# A helical minibinder against a head-tail adaptor protein

The target was a head-tail adaptor protein, or possibly one domain of it. The binding site was a patch of β-strands and the loops beside them, and the binder was a helical miniprotein of 93 residues.

Target sequence: MGLVEQVYSAAANAGLTVRCRWFPAGGGAAQTRQVGFTAPDDTALDGLTLNTDYAITYPASVFVGLAVRDTVNVSGVTYQVRDVRALGDGTEMRAKLTRL

Starting binder: SRALLRRARADVDAVLRSPGGPEEVRRDASVLERMLRDPEADEDIAGFLRNAKGFPAAAEAFDRYLGGDPAAREEARRLIRRQIRYARRRLRQ

Here is the predicted structure of the unmutated complex.
């Protein structure tokens, strides 16, 4: 288990992650993992908004193949994946979401 | 059951008459079809149905199942499948 996976495991044990279920568009089996989740900021700093998107973050070793237009459910709310990118050295992913 | 299916079809038809309705119905049918492949996705399905404009009759059927009638599970999932087939038939026209 790599460092990023250990961090997510510890965050999940501390209650800092949320359950996310991925339903692949290509028809593969759904997968459920603990992920980081951010929602758009509802408070602007001097009229600036730094985060305008829903997003999940997760280790690159999970949800392998998660792609644009896939469906995810986070805490009972369904989203469509809009964008996926690797963070840092590629061991962590971020997927931006559109709420359905 | 027959009345519920008739209501479910009317729900889809109402959305199809609105601007953007066909794309919304197409998207929602695809989401539900993917979720239905997972036997453990009942809560995901229920949550999605509460916001899916074309599926209020299906949402009612699924809420009855989640309210404690396990025999209604397969009937509710079957209703959704039939509604998806109906929606796709209408979208092909």
């Amino acid at each position: 288990m790599g460092l990023v996976e250990q961090v997510y495991s510890a965050a999940a044990n501390a209650g800092l992650t949320v359950r996310c279920r991925w339903f692949p568009a290509g028809g593969g089996a759904a997968q459920t993992r603990q992920v980081g989740f951010t929602a758009p900021d509802d408070t602007a700093l001097d009229g600036l908004t730094l985060n305008t998107d829903y997003a999940i973050t997760y280790p690159a070793s999970v949800f392998v193949g998660l792609a644009v237009r896939d469906t995810v459910n986070v805490s009972g709310v369904t989203y469509q994946v809009r964008d996926v990118r690797a963070l840092g050295d590629g061991t962590e992913m971020r997927a931006k979401l559109t709420r359905l | 059951s027959r009345a519920l299916l008739r209501r479910a079809r009317a729900d889809v038809d109402a959305v199809l008459r609105s601007p953007g309705g066909p794309e919304e119905v197409r998207r929602d049918a695809s989401v539900l079809e993917r979720m239905l492949r997972d036997p453990e996705a009942d809560e995901d399905i229920a949550g999605f149905l509460r916001n899916a404009k074309g599926f209020p009759a299906a949402a009612e059927a699924f809420d009855r199942y989640l309210g404690g009638d396990p025999a209604a599970r397969e009937e509710a999932r079957r209703l959704i499948r039939r509604q998806i087939r109906y929606a796709r038939r209408r979208l092909r026209q």

The target's strands presented R21, F23, T71, N73, T78 and Q80, bordered by G76, the C-terminal L100 and a loop running from P24 to A30. The binder approached with helix 2, helix 3 and the loop between them. Every structure and binding effect described here was computed, not measured.

## The strand face and its neighboring loop

Trial 1 combined M35L and D44M. M35, in binder helix 2, lay against the target's F23 and T78, while D44, in helix 3, formed a salt bridge with target R21 and touched F23 and N73. The pair was predicted to impair binding severely relative to the starting design. The variant had no reliable placement on the target. Losing the charge pair or branching the side chain at 35 could each have been responsible.

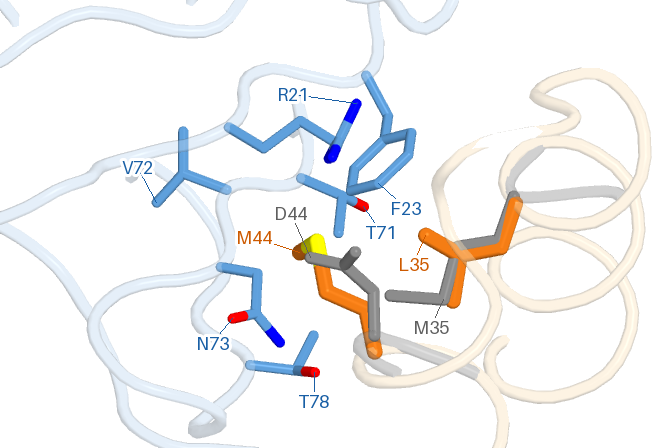
M35L and D44M laid onto the earlier pose near target R21, F23, N73 and T78, with old side chains gray, new ones orange and target residues blue. Only one of the repeated predictions is pictured each time, with dashes for its possible hydrogen bonds; the discussion ignores those that don't recur across predictions.

Trial 2 made D38N in the binder's connecting loop, where the aspartate paired with target R21 and rested against A30. The model suggested that affinity was lower than before, and it could not place the variant with confidence. Asparagine keeps the size of aspartate but drops the charge, so this design may have depended on that salt bridge.

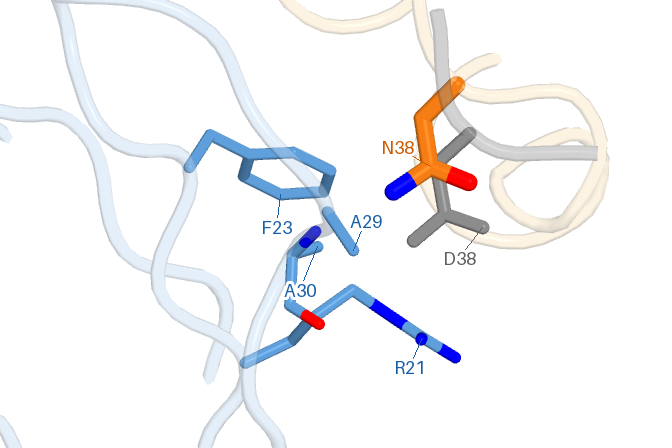
D38N beside target R21, F23 and A30.

Trial 3 reversed a charge in helix 2 with R37E, at a residue that only grazed target G27. Its predicted effect was to improve binding, and the variant became the best design so far. The glutamate brushed target G27 and G28, while binder R34 lost a hydrogen bond to target T71. These contacts did not explain the gain.

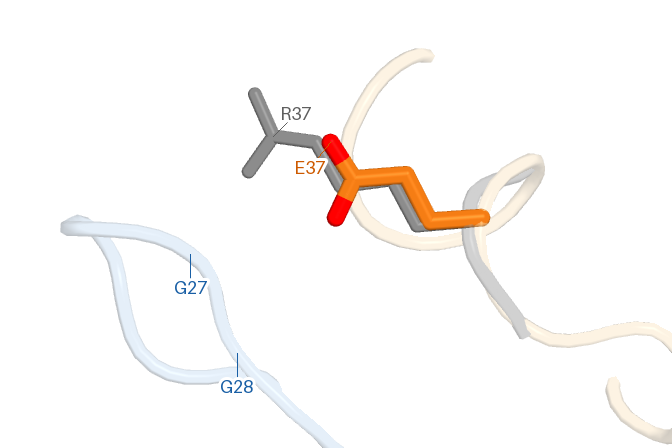
R37E beside target G27 and G28.

## The periphery and helix 2

Trial 4 added A8M in helix 1 and A52Q in the loop after helix 3. Neither alanine had a steady contact with the target. Together the mutations were predicted to improve binding, and both were carried forward with R37E. M8 still made no lasting contact, but Q52 hydrogen-bonded to the backbone of target L100. Binder R34 gained contact with target F23 and hydrogen bonds to the backbone of P24 and G28, while binder E40 lost a backbone hydrogen bond to target R21 and D44 lost its salt bridge to the same arginine. The gain could not be assigned to either mutation.

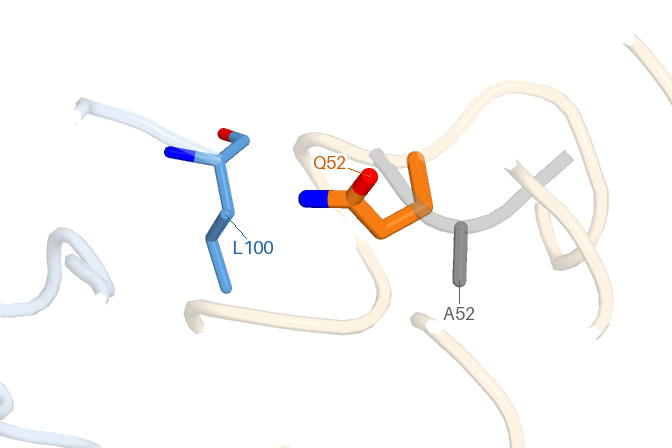
A52Q beside target L100.

Trial 5 paired R34E with M35F, replacing the arginine that now held the target's loop backbone and the methionine lying on target F23 and T78. The model suggested that affinity fell far below that of the best design so far. No dependable pose emerged. Glutamate cannot donate hydrogen bonds as arginine does, and phenylalanine is more rigid than methionine, so either could have upset the fit.

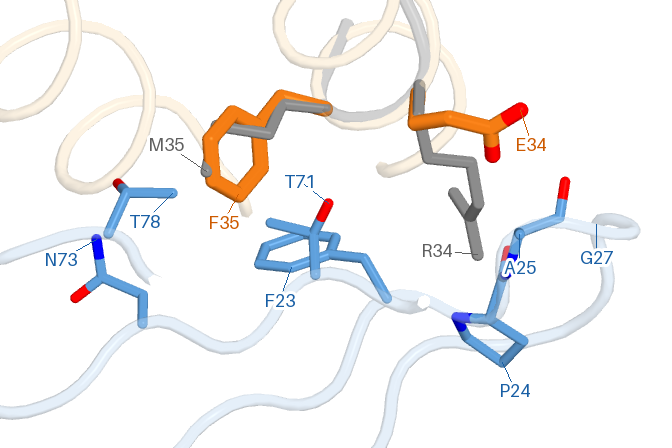
R34E and M35F laid onto the earlier pose near target F23, P24, A25 and T78.

Trial 6 made V31T in helix 2, where the valine lightly touched target T71, T78 and L100. The computed effect was to reduce binding. Threonine kept those light contacts and binder D44 regained its salt bridge with target R21, but binder M35 came away from target T78. Trading a methyl for a hydroxyl may have disturbed the nonpolar packing beside the methionine.

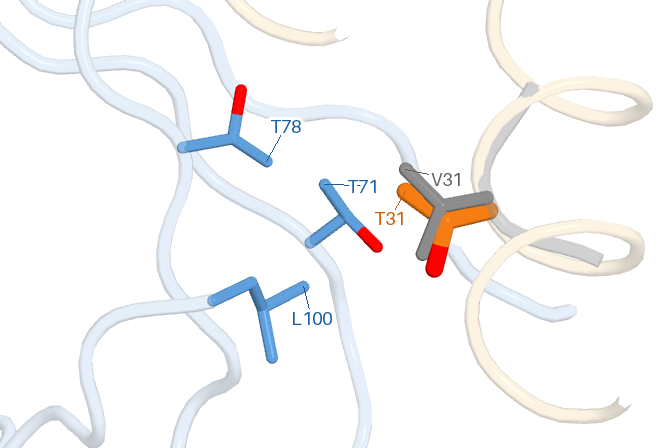
V31T among target T71, T78 and L100.

Trial 7 combined S30D and R34E in helix 2. The serine had no steady target contact, whereas the arginine touched target F23 and bonded to the backbone of P24 and G28. The pair was predicted to impair binding greatly. The pose shifted: D30 still made no lasting contact, and E34 settled against target F23, A29 and A30, hydrogen-bonding to the A30 backbone. Binder V31 reached target F23, M35 traded T78 for N73, and D44 paired with R21, but binder D38 and A41 both left F23. The new contacts apparently did not make up for the old arrangement.

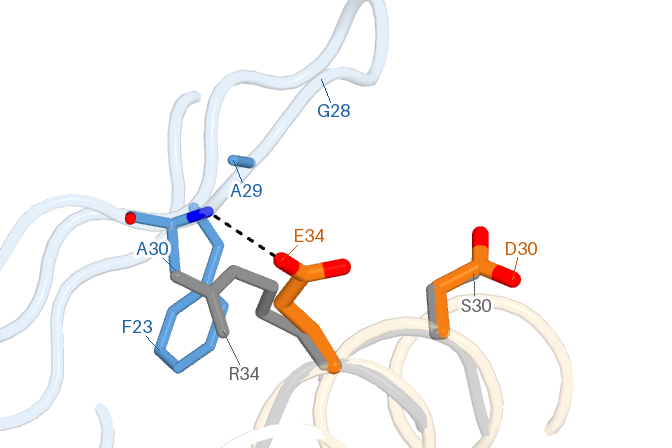
R34E and S30D near target F23, A29 and A30, with the old binder laid onto the new pose.

## The connecting loop and its flanking helices

Trial 8 made A41L, enlarging a binder loop residue that sat against target F23. The model suggested that this left affinity much lower, and it found no convincing pose. The alanine probably occupied a space beside the ring too tight for leucine.

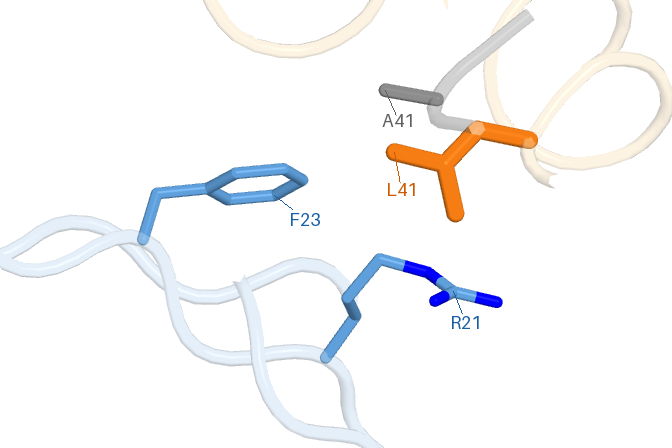
A41L beside target R21 and F23.

Trial 9 combined R34K and E40R. Binder R34 held target F23 and the loop backbone, and E40, in the connecting loop, formed a salt bridge with target R21. The predicted effect was to reduce binding sharply. K34 kept the hydrogen bond to target P24 and touched A25, but let go of F23 and G28, while R40 only skimmed R21 and A30. Binder D38 moved from target F23 to A30, and D44 switched its salt bridge from target R19 to R21. A positive charge facing R21 was a plausible liability, though the lysine may have contributed.

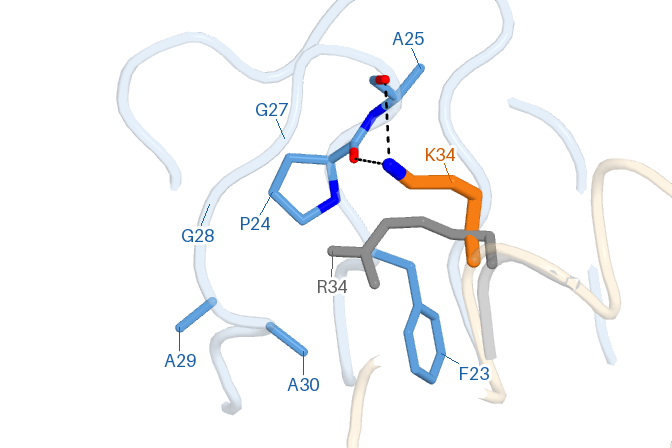
R34K near target F23, P24, A25 and G28.

Trial 10 made D44L alone. In the best design so far, this aspartate paired with target R19 and lay against R21, F23 and N73. The mutation was predicted to impair binding severely, and the complex could not be modelled with confidence. Leucine is of similar shape but offers nothing to the two arginines, which suggested that the carboxylate mattered.

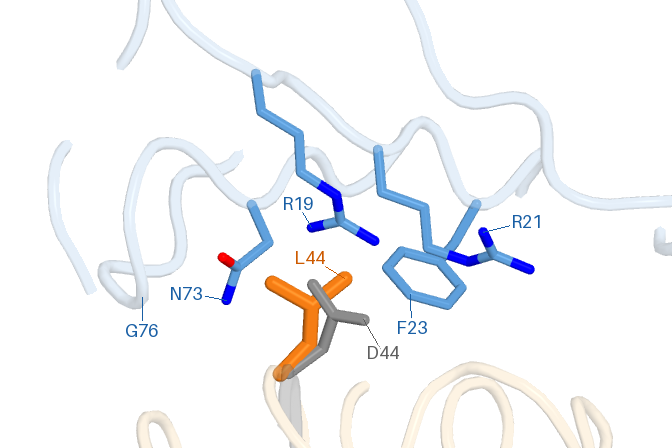
D44L laid onto the earlier pose near target R19, R21, F23 and N73.

Trial 11 joined M35F to D44K, changing both the methionine on target F23 and T78 and the aspartate paired with target R19. The model suggested that affinity was far lower than before. Again there was no trustworthy pose. Lysine would bring a positive charge up to the target's arginines, although its effect could not be separated from that of the phenylalanine.

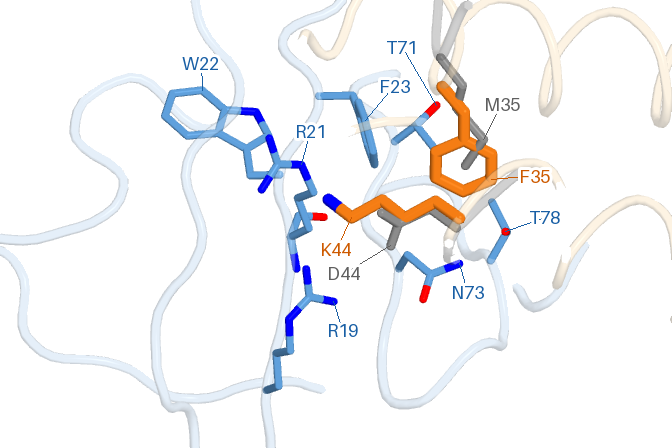
D44K and M35F laid onto the earlier pose near target R19, R21, F23 and T78.

Trial 12 made M35F by itself, at the same contact with target F23 and T78. The computed effect was a large reduction in binding. The phenylalanine kept both contacts and added target T71, while binder D44 moved its salt bridge from target R19 to R21. Touching more of the target did not help, perhaps because a rigid ring could not follow this surface as methionine did.

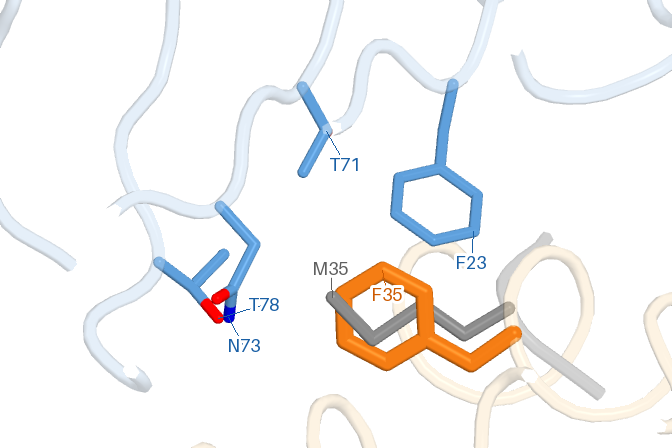
M35F against target F23, T71 and T78.

Trial 13 returned to D38N, now in a binder carrying A8M, R37E and A52Q. Here the aspartate paired with target R21 and touched F23. The mutation was predicted to improve binding greatly, and the variant became the best design so far. N38 lay against target F23 and A30 and hydrogen-bonded to the A30 backbone, and binder D44 took up the salt bridge with R21. Binder R34 moved to target A25, giving up F23 and its bonds to P24 and G28.

The same mutation had been predicted to weaken binding in trial 2, so its value depended on the rest of the binder. Possibly, with E37 next door, the charge at 38 had become dispensable, leaving the amide free to bond to the target's loop.

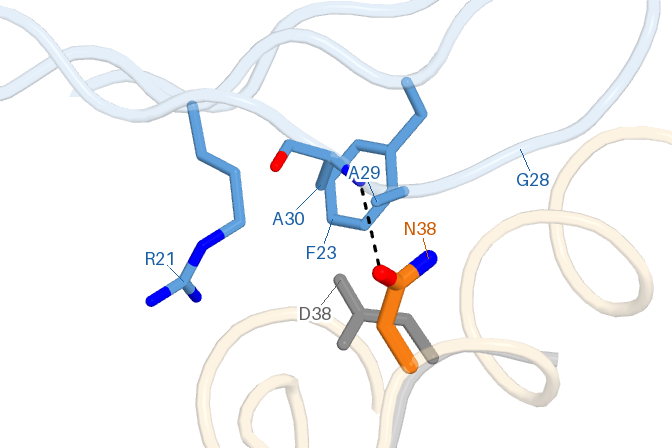
D38N beside target R21, F23 and A30.

Trial 14 made M35E, putting a charge where the methionine met target F23 and T78. The model suggested that affinity dropped far below that of the best design so far, and it gave no reliable pose. Burying a carboxylate against an aromatic ring would be costly. Together with M35F, this pointed to a need for a side chain both nonpolar and flexible.

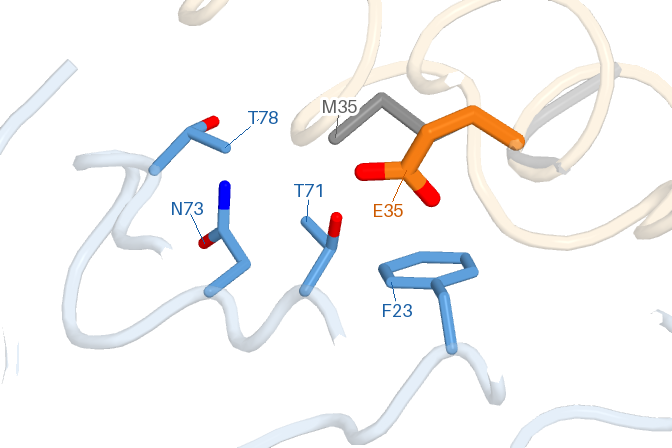
M35E laid onto the earlier pose near target F23 and T78.

Trial 15 made E40Q, at a binder loop residue that by now only brushed target R21 and A30. The predicted effect was to reduce binding greatly, with no settled placement for the variant. Such faint contacts did not account for the loss, although the glutamate may have attracted R21 at a distance, especially with position 38 now neutral.

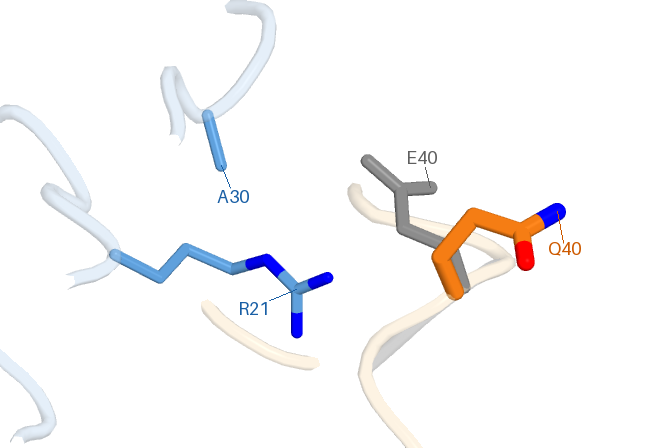
E40Q laid onto the earlier pose near target R21 and A30.

## Around L100 and back across the strands

Trial 16 made V31Y, replacing the valine that grazed target T71, T78 and L100. It was predicted to impair binding severely, and the model could not seat the variant with confidence. Tyrosine was likely too large for the gap between helix 2 and the strands. With V31T, this suggested a preference for something small and nonpolar.

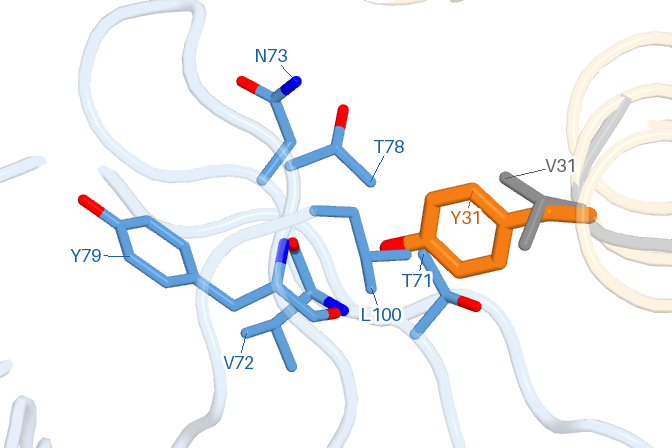
V31Y laid onto the earlier pose near target T71, T78 and L100.

Trial 17 restored an alanine with Q52A, at a point when the glutamine had only marginal contact with target L100. The model suggested that affinity stayed about where it was, and Q52 was kept. The alanine made no steady target contact. The glutamine therefore seemed to add little in this design, whatever it had done in trial 4.

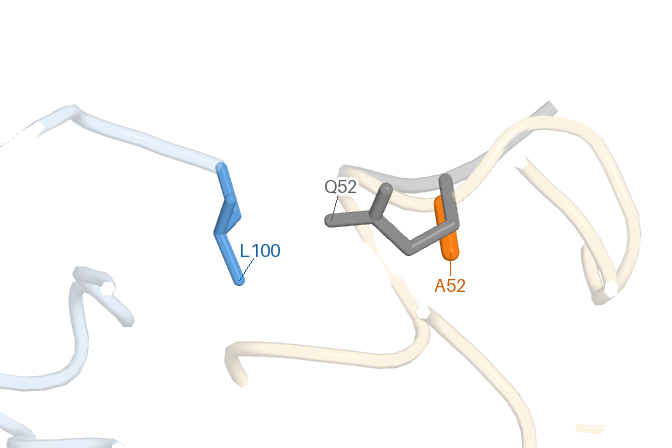
Q52A beside target L100.

Trial 18 combined N38W and D44Y. The asparagine touched target F23 and bonded to the A30 backbone, and the aspartate paired with target R21 while touching F23 and N73. The computed effect was to reduce binding steeply. No credible pose was found. The two large aromatics may have crowded F23, and tyrosine could not replace the salt bridge, but their shares of the loss were unresolved.

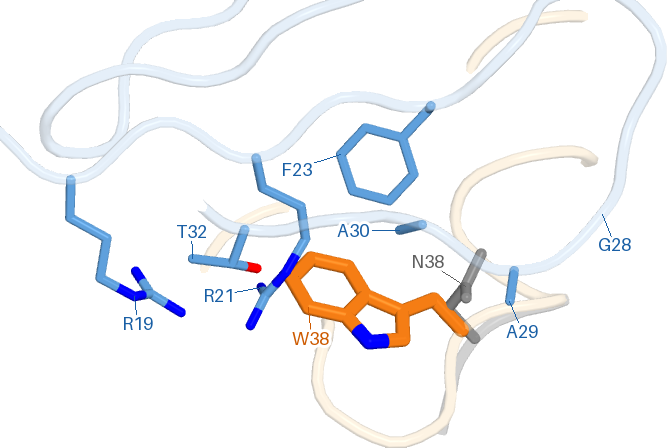
N38W laid onto the earlier pose near target R21, F23 and A30.

Trial 19 paired M35H with E40D, altering the methionine on target F23 and T78 and the glutamate at the fringe of target R21 and A30. The pair was predicted to impair binding greatly, again without a dependable pose. A rigid, polar histidine fitted the pattern of poor replacements at 35, but aspartate's shorter reach at 40 could also have mattered.

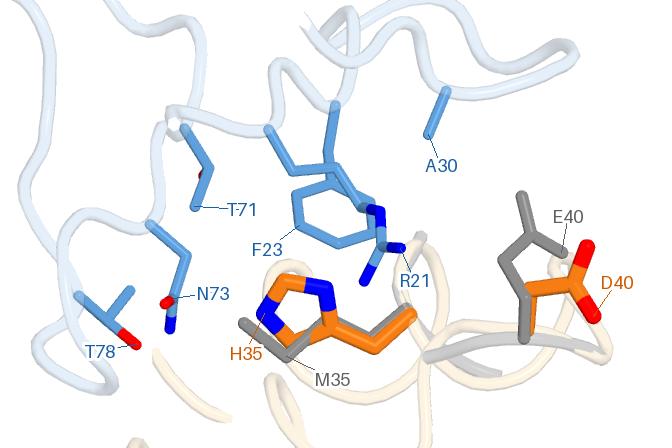
M35H and E40D laid onto the earlier pose near target R21, F23, A30 and T78.

## What this target wants from a binder

The best design overall came from trial 13 and carried A8M, R37E, D38N and A52Q. It was predicted to bind far better than the starting design, with a confidently modelled interface.

Final binder: SRALLRRMRADVDAVLRSPGGPEEVRRDASVLERMLENPEADEDIAGFLRNQKGFPAAAEAFDRYLGGDPAAREEARRLIRRQIRYARRRLRQ

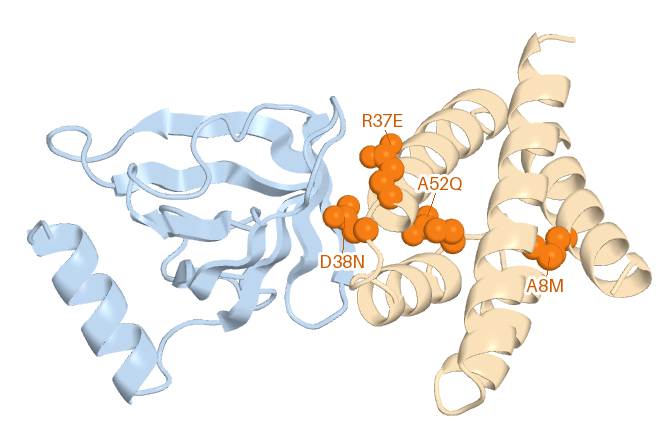
The final complex, with the target pale blue, the binder pale orange and side chains that differ from the start as orange spheres.

The predictions favored a close fit around target F23, made by binder M35, N38, A41 and D44. They preferred a flexible, nonpolar methionine at 35, a small alanine at 41 and a small, nonpolar valine nearby at 31. Near target R19 and R21 they favored aspartate at 44 and glutamate at 40. At 38, an asparagine bonded to the target's A30 backbone was preferred, but only once the other retained mutations were present.

Glutamate at 37 was favored over arginine for reasons the contacts left unclear, and position 52 accepted glutamine or alanine. Binder R34 lay along the target's loop and was never replaced alone, though every pair that changed it was predicted to bind much worse. Binder R27 and F48 both rested on target L100, with F48 also on T78, but neither was tested.

On these predictions, a binder should avoid extra bulk at 31 and 41, a ring or a charge at 35, added polarity at 31, and loss of the negative charge at 40 or 44.